The binder covers a patch of large ribosomal subunit protein uL5 made of several beta strands, their neighbouring loops and short stretches of helix. This surface mixes glycines, polar and hydrophobic side chains, and several lysines.

Target sequence: MAARLKEKFIKEIRPALQKELGLENTMAVPRIEKIVLNMGLGEATQNSKLLDPLVADLAAIAGQKPVTTRAKKSIAAFKVREGMPIGAMVTLRGDTMYEFLDRLISVGLPRVRDFRGVSTKSFDGRGNYTLGVRDQLIFPEIDISKVEKLKGMNITIVTTAQDDNSARALLKQFGVPFRQTA

Starting design, a helical minibinder of 66 residues: SLEEIAQLIINKFRQKYGEHEANILMFAVERAKAKGEEELRRIIKAAAKMVADELSDEDLELVKYQ

Every structure and every shift in binding here comes from computation, not measurement. Each step makes one swap in the template, meaning the best design so far.

## Step 1: Glu30 to tyrosine

Problem: Suppose the template acquires tyrosine in place of Glu30. Which way does binding move?

Solution: Probably nowhere; the prediction stays flat. From the binder's second helix, glutamate rests against target Gly40 and hydrogen-bonds to the Gly152 backbone. Tyrosine touches both glycines and bonds to the backbone of target Met153, apparently an even trade. The template stands.

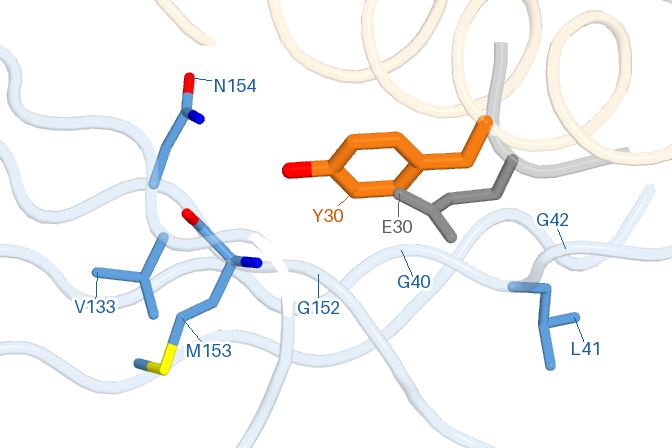
Tyrosine (orange) in place of Glu30 (gray), with target residues including Gly40, Gly152 and Met153 in blue. The close-ups each come from a single predicted structure, whose polar contacts are dashed; a bond that most other predictions lack is treated as absent in the text.

## Step 2: Phe27 to asparagine

Problem: Would I regret ordering asparagine in place of Phe27?

Solution: Probably; predicted binding gets worse. This second-helix ring nestles among target Leu41, Glu43, Val80, Met84 and Ile86. Asparagine bonds to the backbones of Leu41 and Ile86 but packs against Ile86 alone. Those bonds seem not to repay the lost hydrophobic contact.

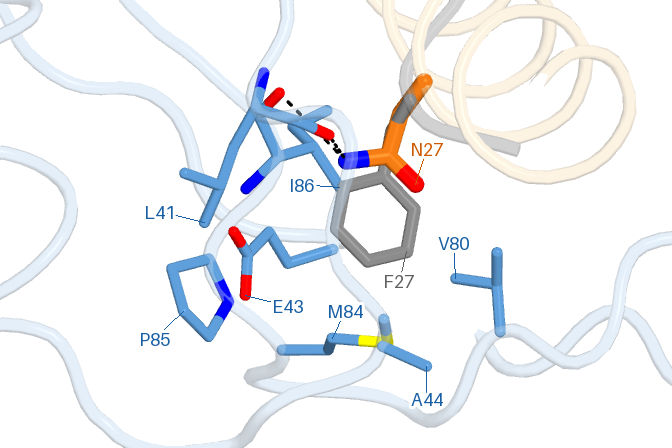
Asparagine in place of Phe27, among target Leu41, Val80, Met84 and Ile86.

## Step 3: Glu30 to lysine

Problem: Should I expect lysine in place of Glu30 to leave binding intact, or change it?

Solution: Expect a change for the worse. Lysine keeps the backbone bond to target Gly152, adds one to Gly40 and lies along Leu41 and Gly42. With contacts so plentiful, the likelier trouble is positive charge near target Lys151.

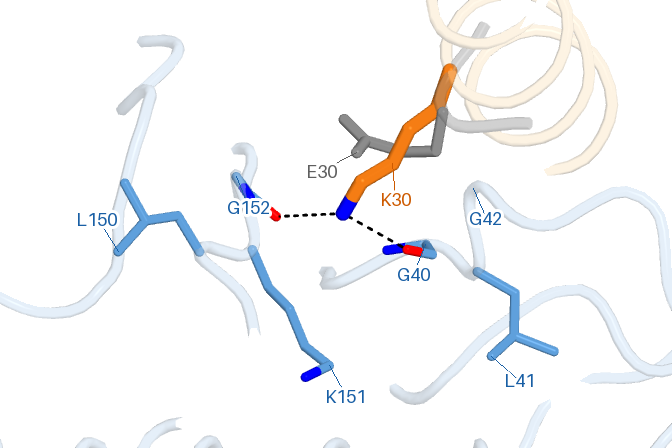
Lysine in place of Glu30, beside target Gly40, Lys151 and Gly152.

## Step 4: His20 to aspartate

Problem: True or false: aspartate in place of the template's His20 favors binding.

Solution: False; predicted binding is about the same. Early in the second helix, histidine touches target Ala71 and Lys72 and bonds to the latter's backbone. Aspartate only leans on Lys72, though its negative charge may offer some compensation.

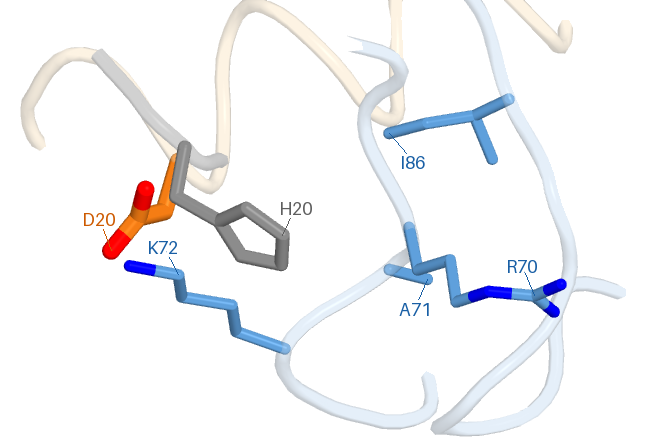
Aspartate in place of His20, near target Ala71 and Lys72.

## Step 5: Glu19 to serine

Problem: If the template takes serine in place of Glu19, where does binding go?

Solution: Most likely nowhere, by the prediction. This second-helix glutamate hydrogen-bonds to target Asn38, while the shorter serine finds no lasting partner. Such a bond may be worth little when water can supply another.

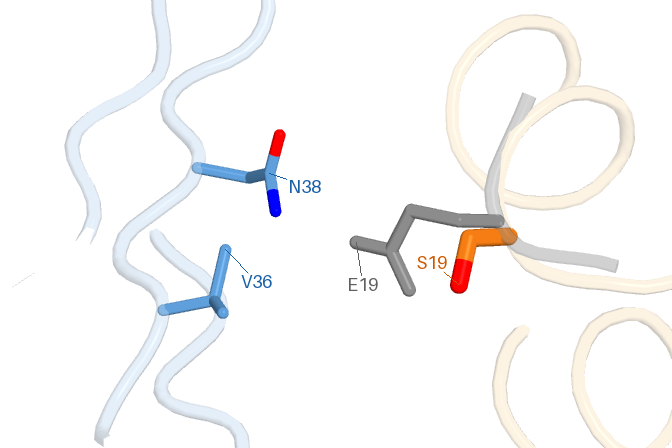
Serine in place of Glu19, with target Val36 and Asn38.

## Step 6: Phe13 to aspartate

Problem: Is aspartate in place of Phe13 an order I'd regret?

Solution: Probably, since modelled binding weakens. Phenylalanine reaches from the first helix to target Phe78, and aspartate loses that contact. A small, charged group is presumably a poor partner for an aromatic ring.

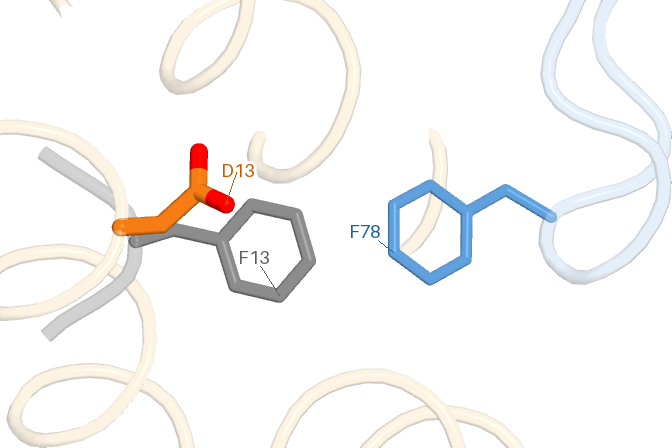
Aspartate in place of Phe13, with target Phe78.

## Step 7: Glu30 to arginine

Problem: Does arginine in place of Glu30 preserve binding or alter it?

Solution: It alters predicted binding for the worse. Arginine retains the backbone bond to target Gly152 and adds one to Gly40, while the binder's first helix loses some packing. Both positive residues do worse here and neutral tyrosine does not, which again suggests charge.

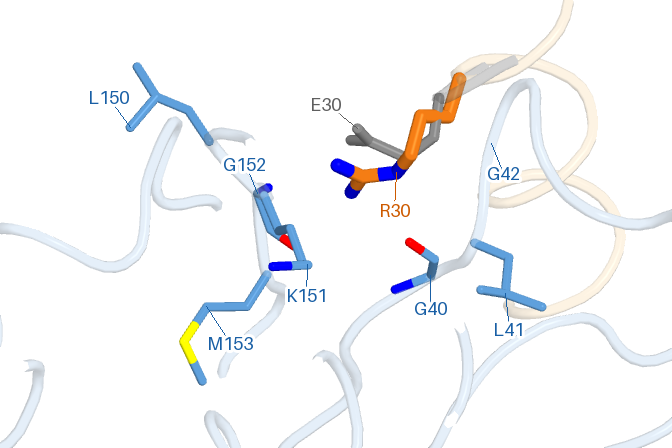
Arginine in place of Glu30, beside target Gly40, Gly42, Lys151 and Gly152.

## Step 8: Glu30 to aspartate

Problem: True or false: aspartate in place of Glu30 strengthens the template's binding.

Solution: False; computed binding holds level. Aspartate moves the backbone bond from target Gly152 to Gly42 and forms a salt bridge with Lys151. Losses elsewhere, including binder Arg14's bond to target Asn154, may cancel that gain. Glu30 stays.

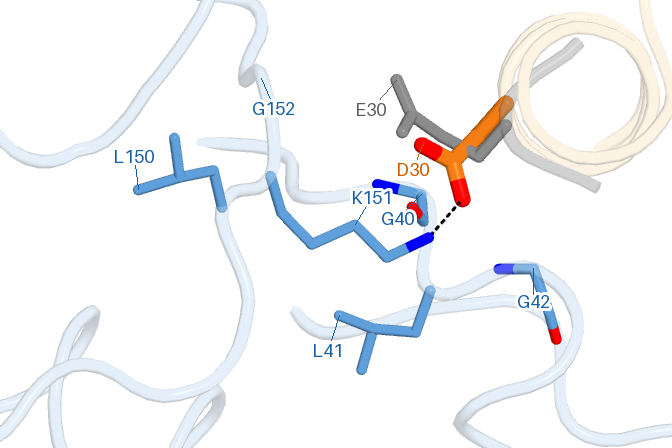
Aspartate in place of Glu30, beside target Gly40, Gly42 and Lys151.

## Step 9: His20 to isoleucine

Problem: Imagine the template with isoleucine in place of His20. Which direction does binding take?

Solution: Steeply downward, in the prediction. Histidine sits against target Ala71 and Lys72, but this variant cannot be placed reliably, so no new contacts explain the drop. Since aspartate is tolerated, the position may dislike a branched, nonpolar side chain.

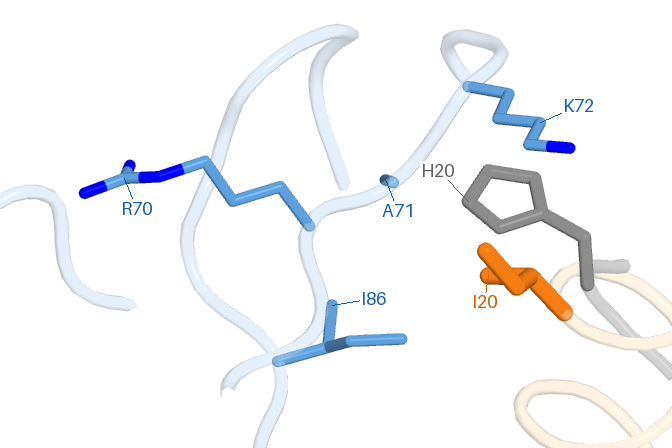
Isoleucine in place of His20, with target Ala71, Lys72 and Ile86.

## Step 10: Ala47 to valine

Problem: Would I be sorry to order valine in place of Ala47?

Solution: Probably; predicted binding is far worse. Both residues meet target Phe78 from the third helix, but valine brings two more methyl groups. It may crowd the ring and shift the binder, whose Glu3, Gln7 and His20 each lose a packing contact.

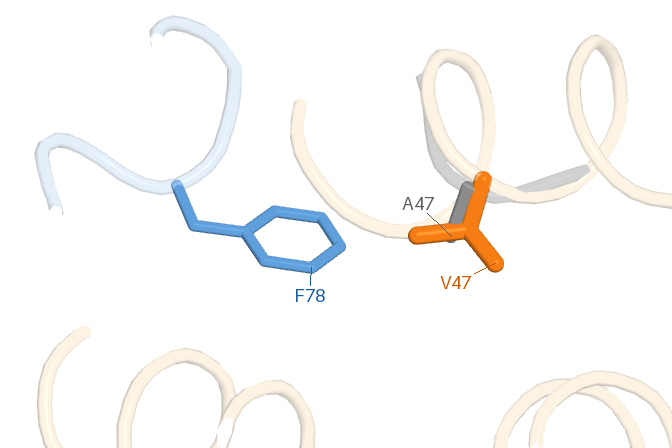
Valine in place of Ala47 by target Phe78, with the old binder laid onto the new pose.

## Step 11: Ala28 to tryptophan

Problem: Should tryptophan in place of Ala28 leave binding alone, or change it?

Solution: Change it, with a large predicted loss. This second-helix alanine also touches target Phe78. The variant has no trustworthy bound arrangement, so we can only infer that the double ring lacks room.

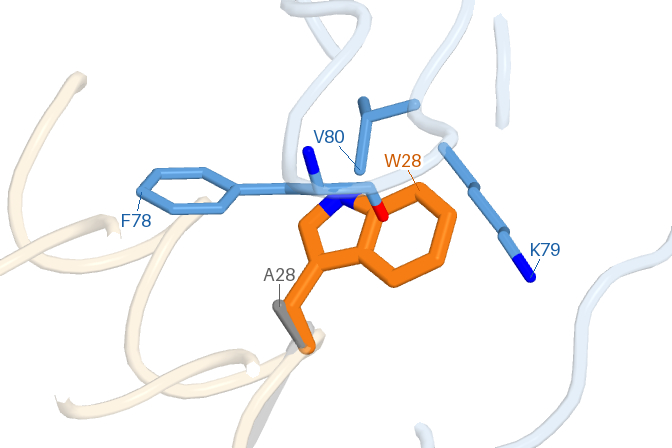
Tryptophan in place of Ala28, laid onto the earlier design's pose, with target Phe78, Lys79 and Val80.

## Step 12: Glu39 to aspartate

Problem: True or false: aspartate in place of Glu39 helps the template bind.

Solution: False; the prediction hardly moves. In the third helix, glutamate only grazes target Lys79, and aspartate keeps the charge without a stable contact. There seems little here to lose.

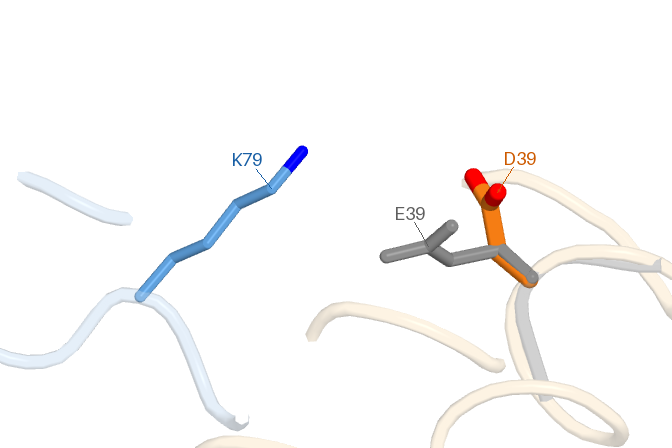
Aspartate in place of Glu39, with target Lys79.

## Step 13: Phe27 to lysine

Problem: Give the template lysine in place of Phe27. Which way does binding go?

Solution: Sharply down, as modelled, and no dependable pose emerges. As with asparagine, removing the ring from target Val80, Met84 and Ile86 looks costly, and burying a charge there would plausibly cost more still.

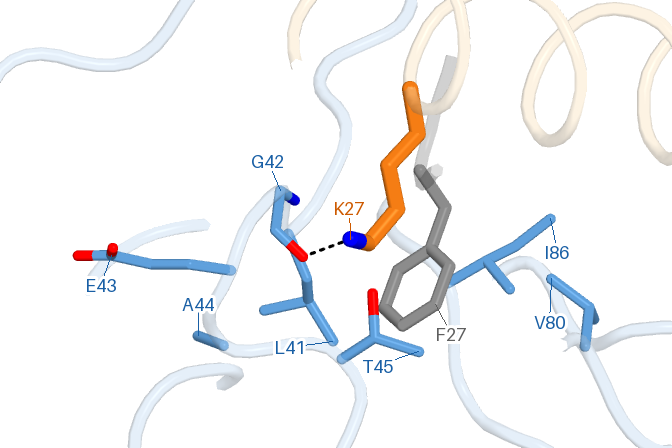
Lysine in place of Phe27, with target Leu41, Glu43, Val80 and Ile86.

## Step 14: Asn23 to threonine

Problem: Would I regret ordering threonine in place of Asn23?

Solution: No, it improves predicted binding. Threonine preserves this second-helix position's hydrogen bond to target Asn38 and adds packing against Thr69 and Ile86. Having both a hydroxyl and a methyl group probably suits this partly polar, partly hydrophobic spot. Binder Ile24 also gains contact with target Ile86, though binder Asn11 and Arg14 let go of target Thr130. Thr23 joins the template.

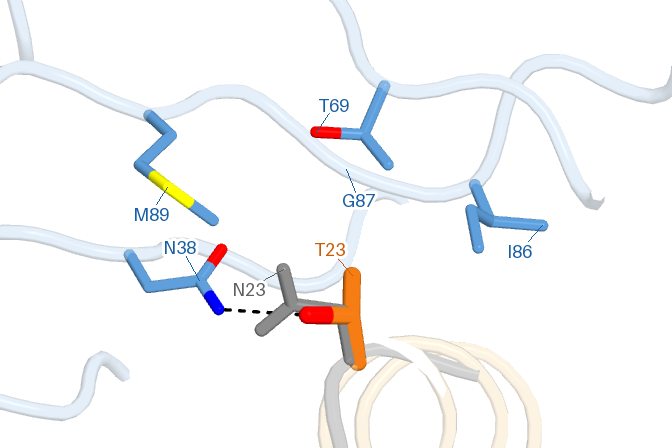
Threonine in place of Asn23, beside target Asn38, Thr69 and Ile86.

## Step 15: Phe27 to tyrosine

Problem: Should I expect tyrosine in place of Phe27 to leave binding intact, or change it?

Solution: Expect a change for the better. In the current template, phenylalanine touches target Gly42, Val80, Met84 and Ile86; tyrosine keeps all but Met84. Binder Arg31 also loses its backbone bonds to target Phe78 and Lys79, so the contacts do not explain the gain. Unlike asparagine and lysine, however, tyrosine preserves the aromatic ring. The template now carries Thr23 and Tyr27.

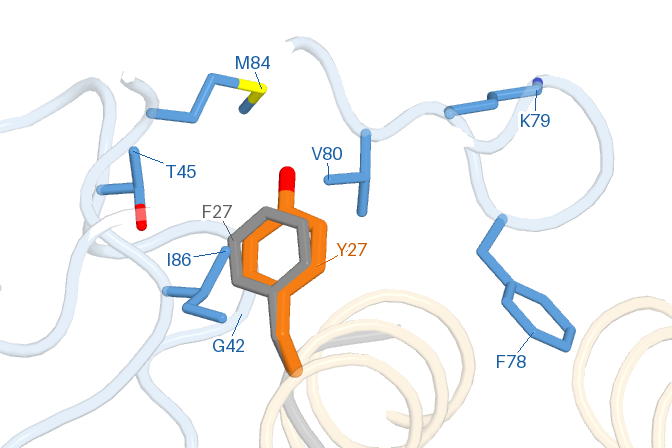
Tyrosine in place of Phe27, among target Gly42, Val80, Met84 and Ile86.

## Step 16: Leu25 to valine

Problem: True or false: relative to this template, valine in place of Leu25 favors binding.

Solution: False; modelled binding is essentially unaffected. Either side chain reaches target Phe78 from the second helix. That ring loses binder Phe13 but gains binder Ile24, perhaps staying similarly covered. Leu25 stays.

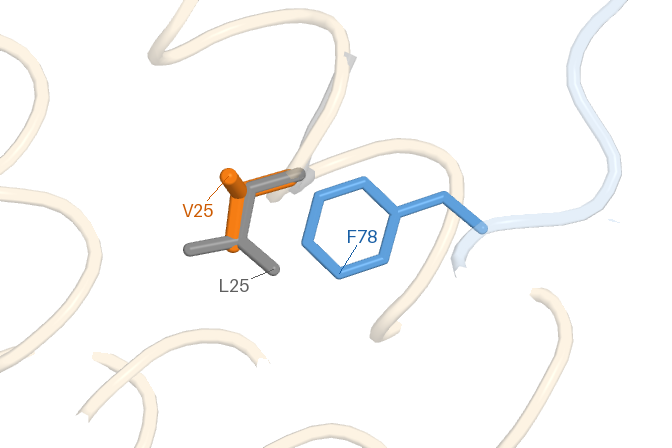
Valine in place of Leu25, next to target Phe78.

## Step 17: Glu21 to glutamine

Problem: Were the template to acquire glutamine in place of Glu21, where would binding move?

Solution: Probably nowhere; the computed result is level. This second-helix glutamate forms a salt bridge with target Lys73, which neutral glutamine merely brushes. The pair may add little because water already stabilizes both charges. The template is unchanged.

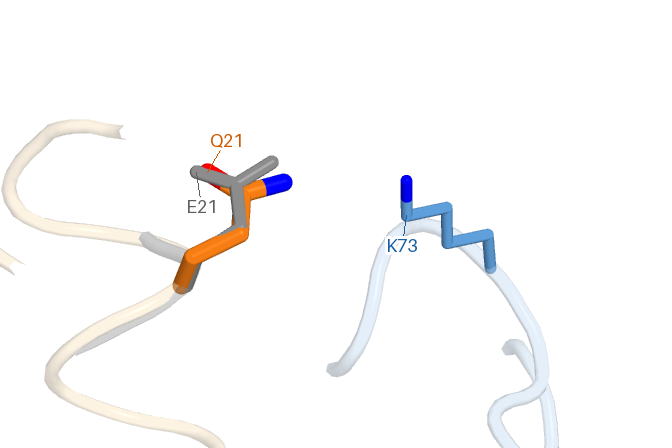
Glutamine in place of Glu21, near target Lys73.

## Step 18: Arg14 to tyrosine

Problem: Is tyrosine in place of Arg14 a swap I'd regret ordering?

Solution: Probably; predicted binding declines. Arginine hydrogen-bonds from the first helix to target Asn154, whereas tyrosine lies against Thr130. That bond also vanishes in step 8 without a net penalty, so other losses may matter more: binder Thr23 leaves target Thr69, and binder Ile24 leaves target Ile86. Arg14 stays.

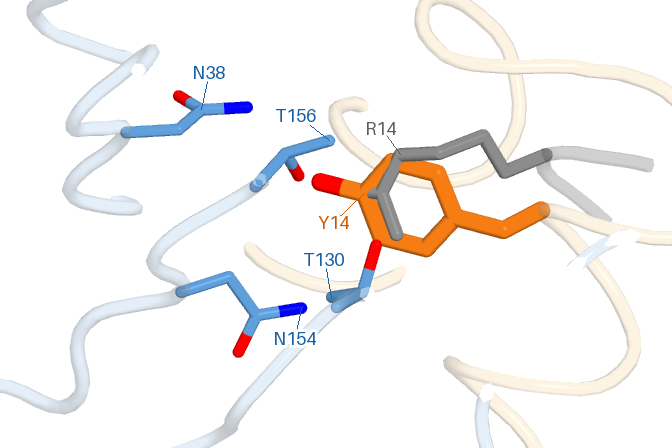
Tyrosine in place of Arg14, with target Asn38, Thr130 and Asn154.

## What this target wants

The best design has threonine in place of Asn23 and tyrosine in place of Phe27, and is predicted to bind far better than the start, with a confidently modelled interface.

Final sequence: SLEEIAQLIINKFRQKYGEHEATILMYAVERAKAKGEEELRRIIKAAAKMVADELSDEDLELVKYQ

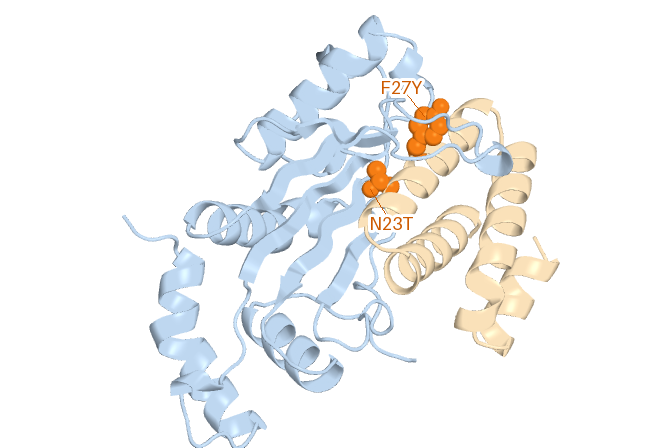
The whole final complex, with the target pale blue, the binder pale orange and binder Thr23 and Tyr27 as orange spheres.

The predictions favor an interface centred on the binder's second helix. Position 27 wants an aromatic ring against target Val80 and Ile86, with tyrosine the best tried and asparagine or lysine to be avoided. Position 23 favors threonine, which bonds to target Asn38 while packing against Thr69 and Ile86.

They also favor a snug hydrophobic pocket around target Phe78, lined by binder Phe13, Leu25, Ala28, Ile43, Ala47 and Met50. Keep the ring at 13 and keep 28 and 47 small; position 25 accepts leucine or valine.

Elsewhere on the binder, position 30 tolerates either acid or tyrosine but disfavors positive charge. Position 20 takes histidine or aspartate but not isoleucine, and 14 prefers arginine to tyrosine. The glutamates at 19, 21 and 39 each tolerate the one polar replacement tried, so a hydrogen bond or salt bridge in a model need not add much to predicted binding.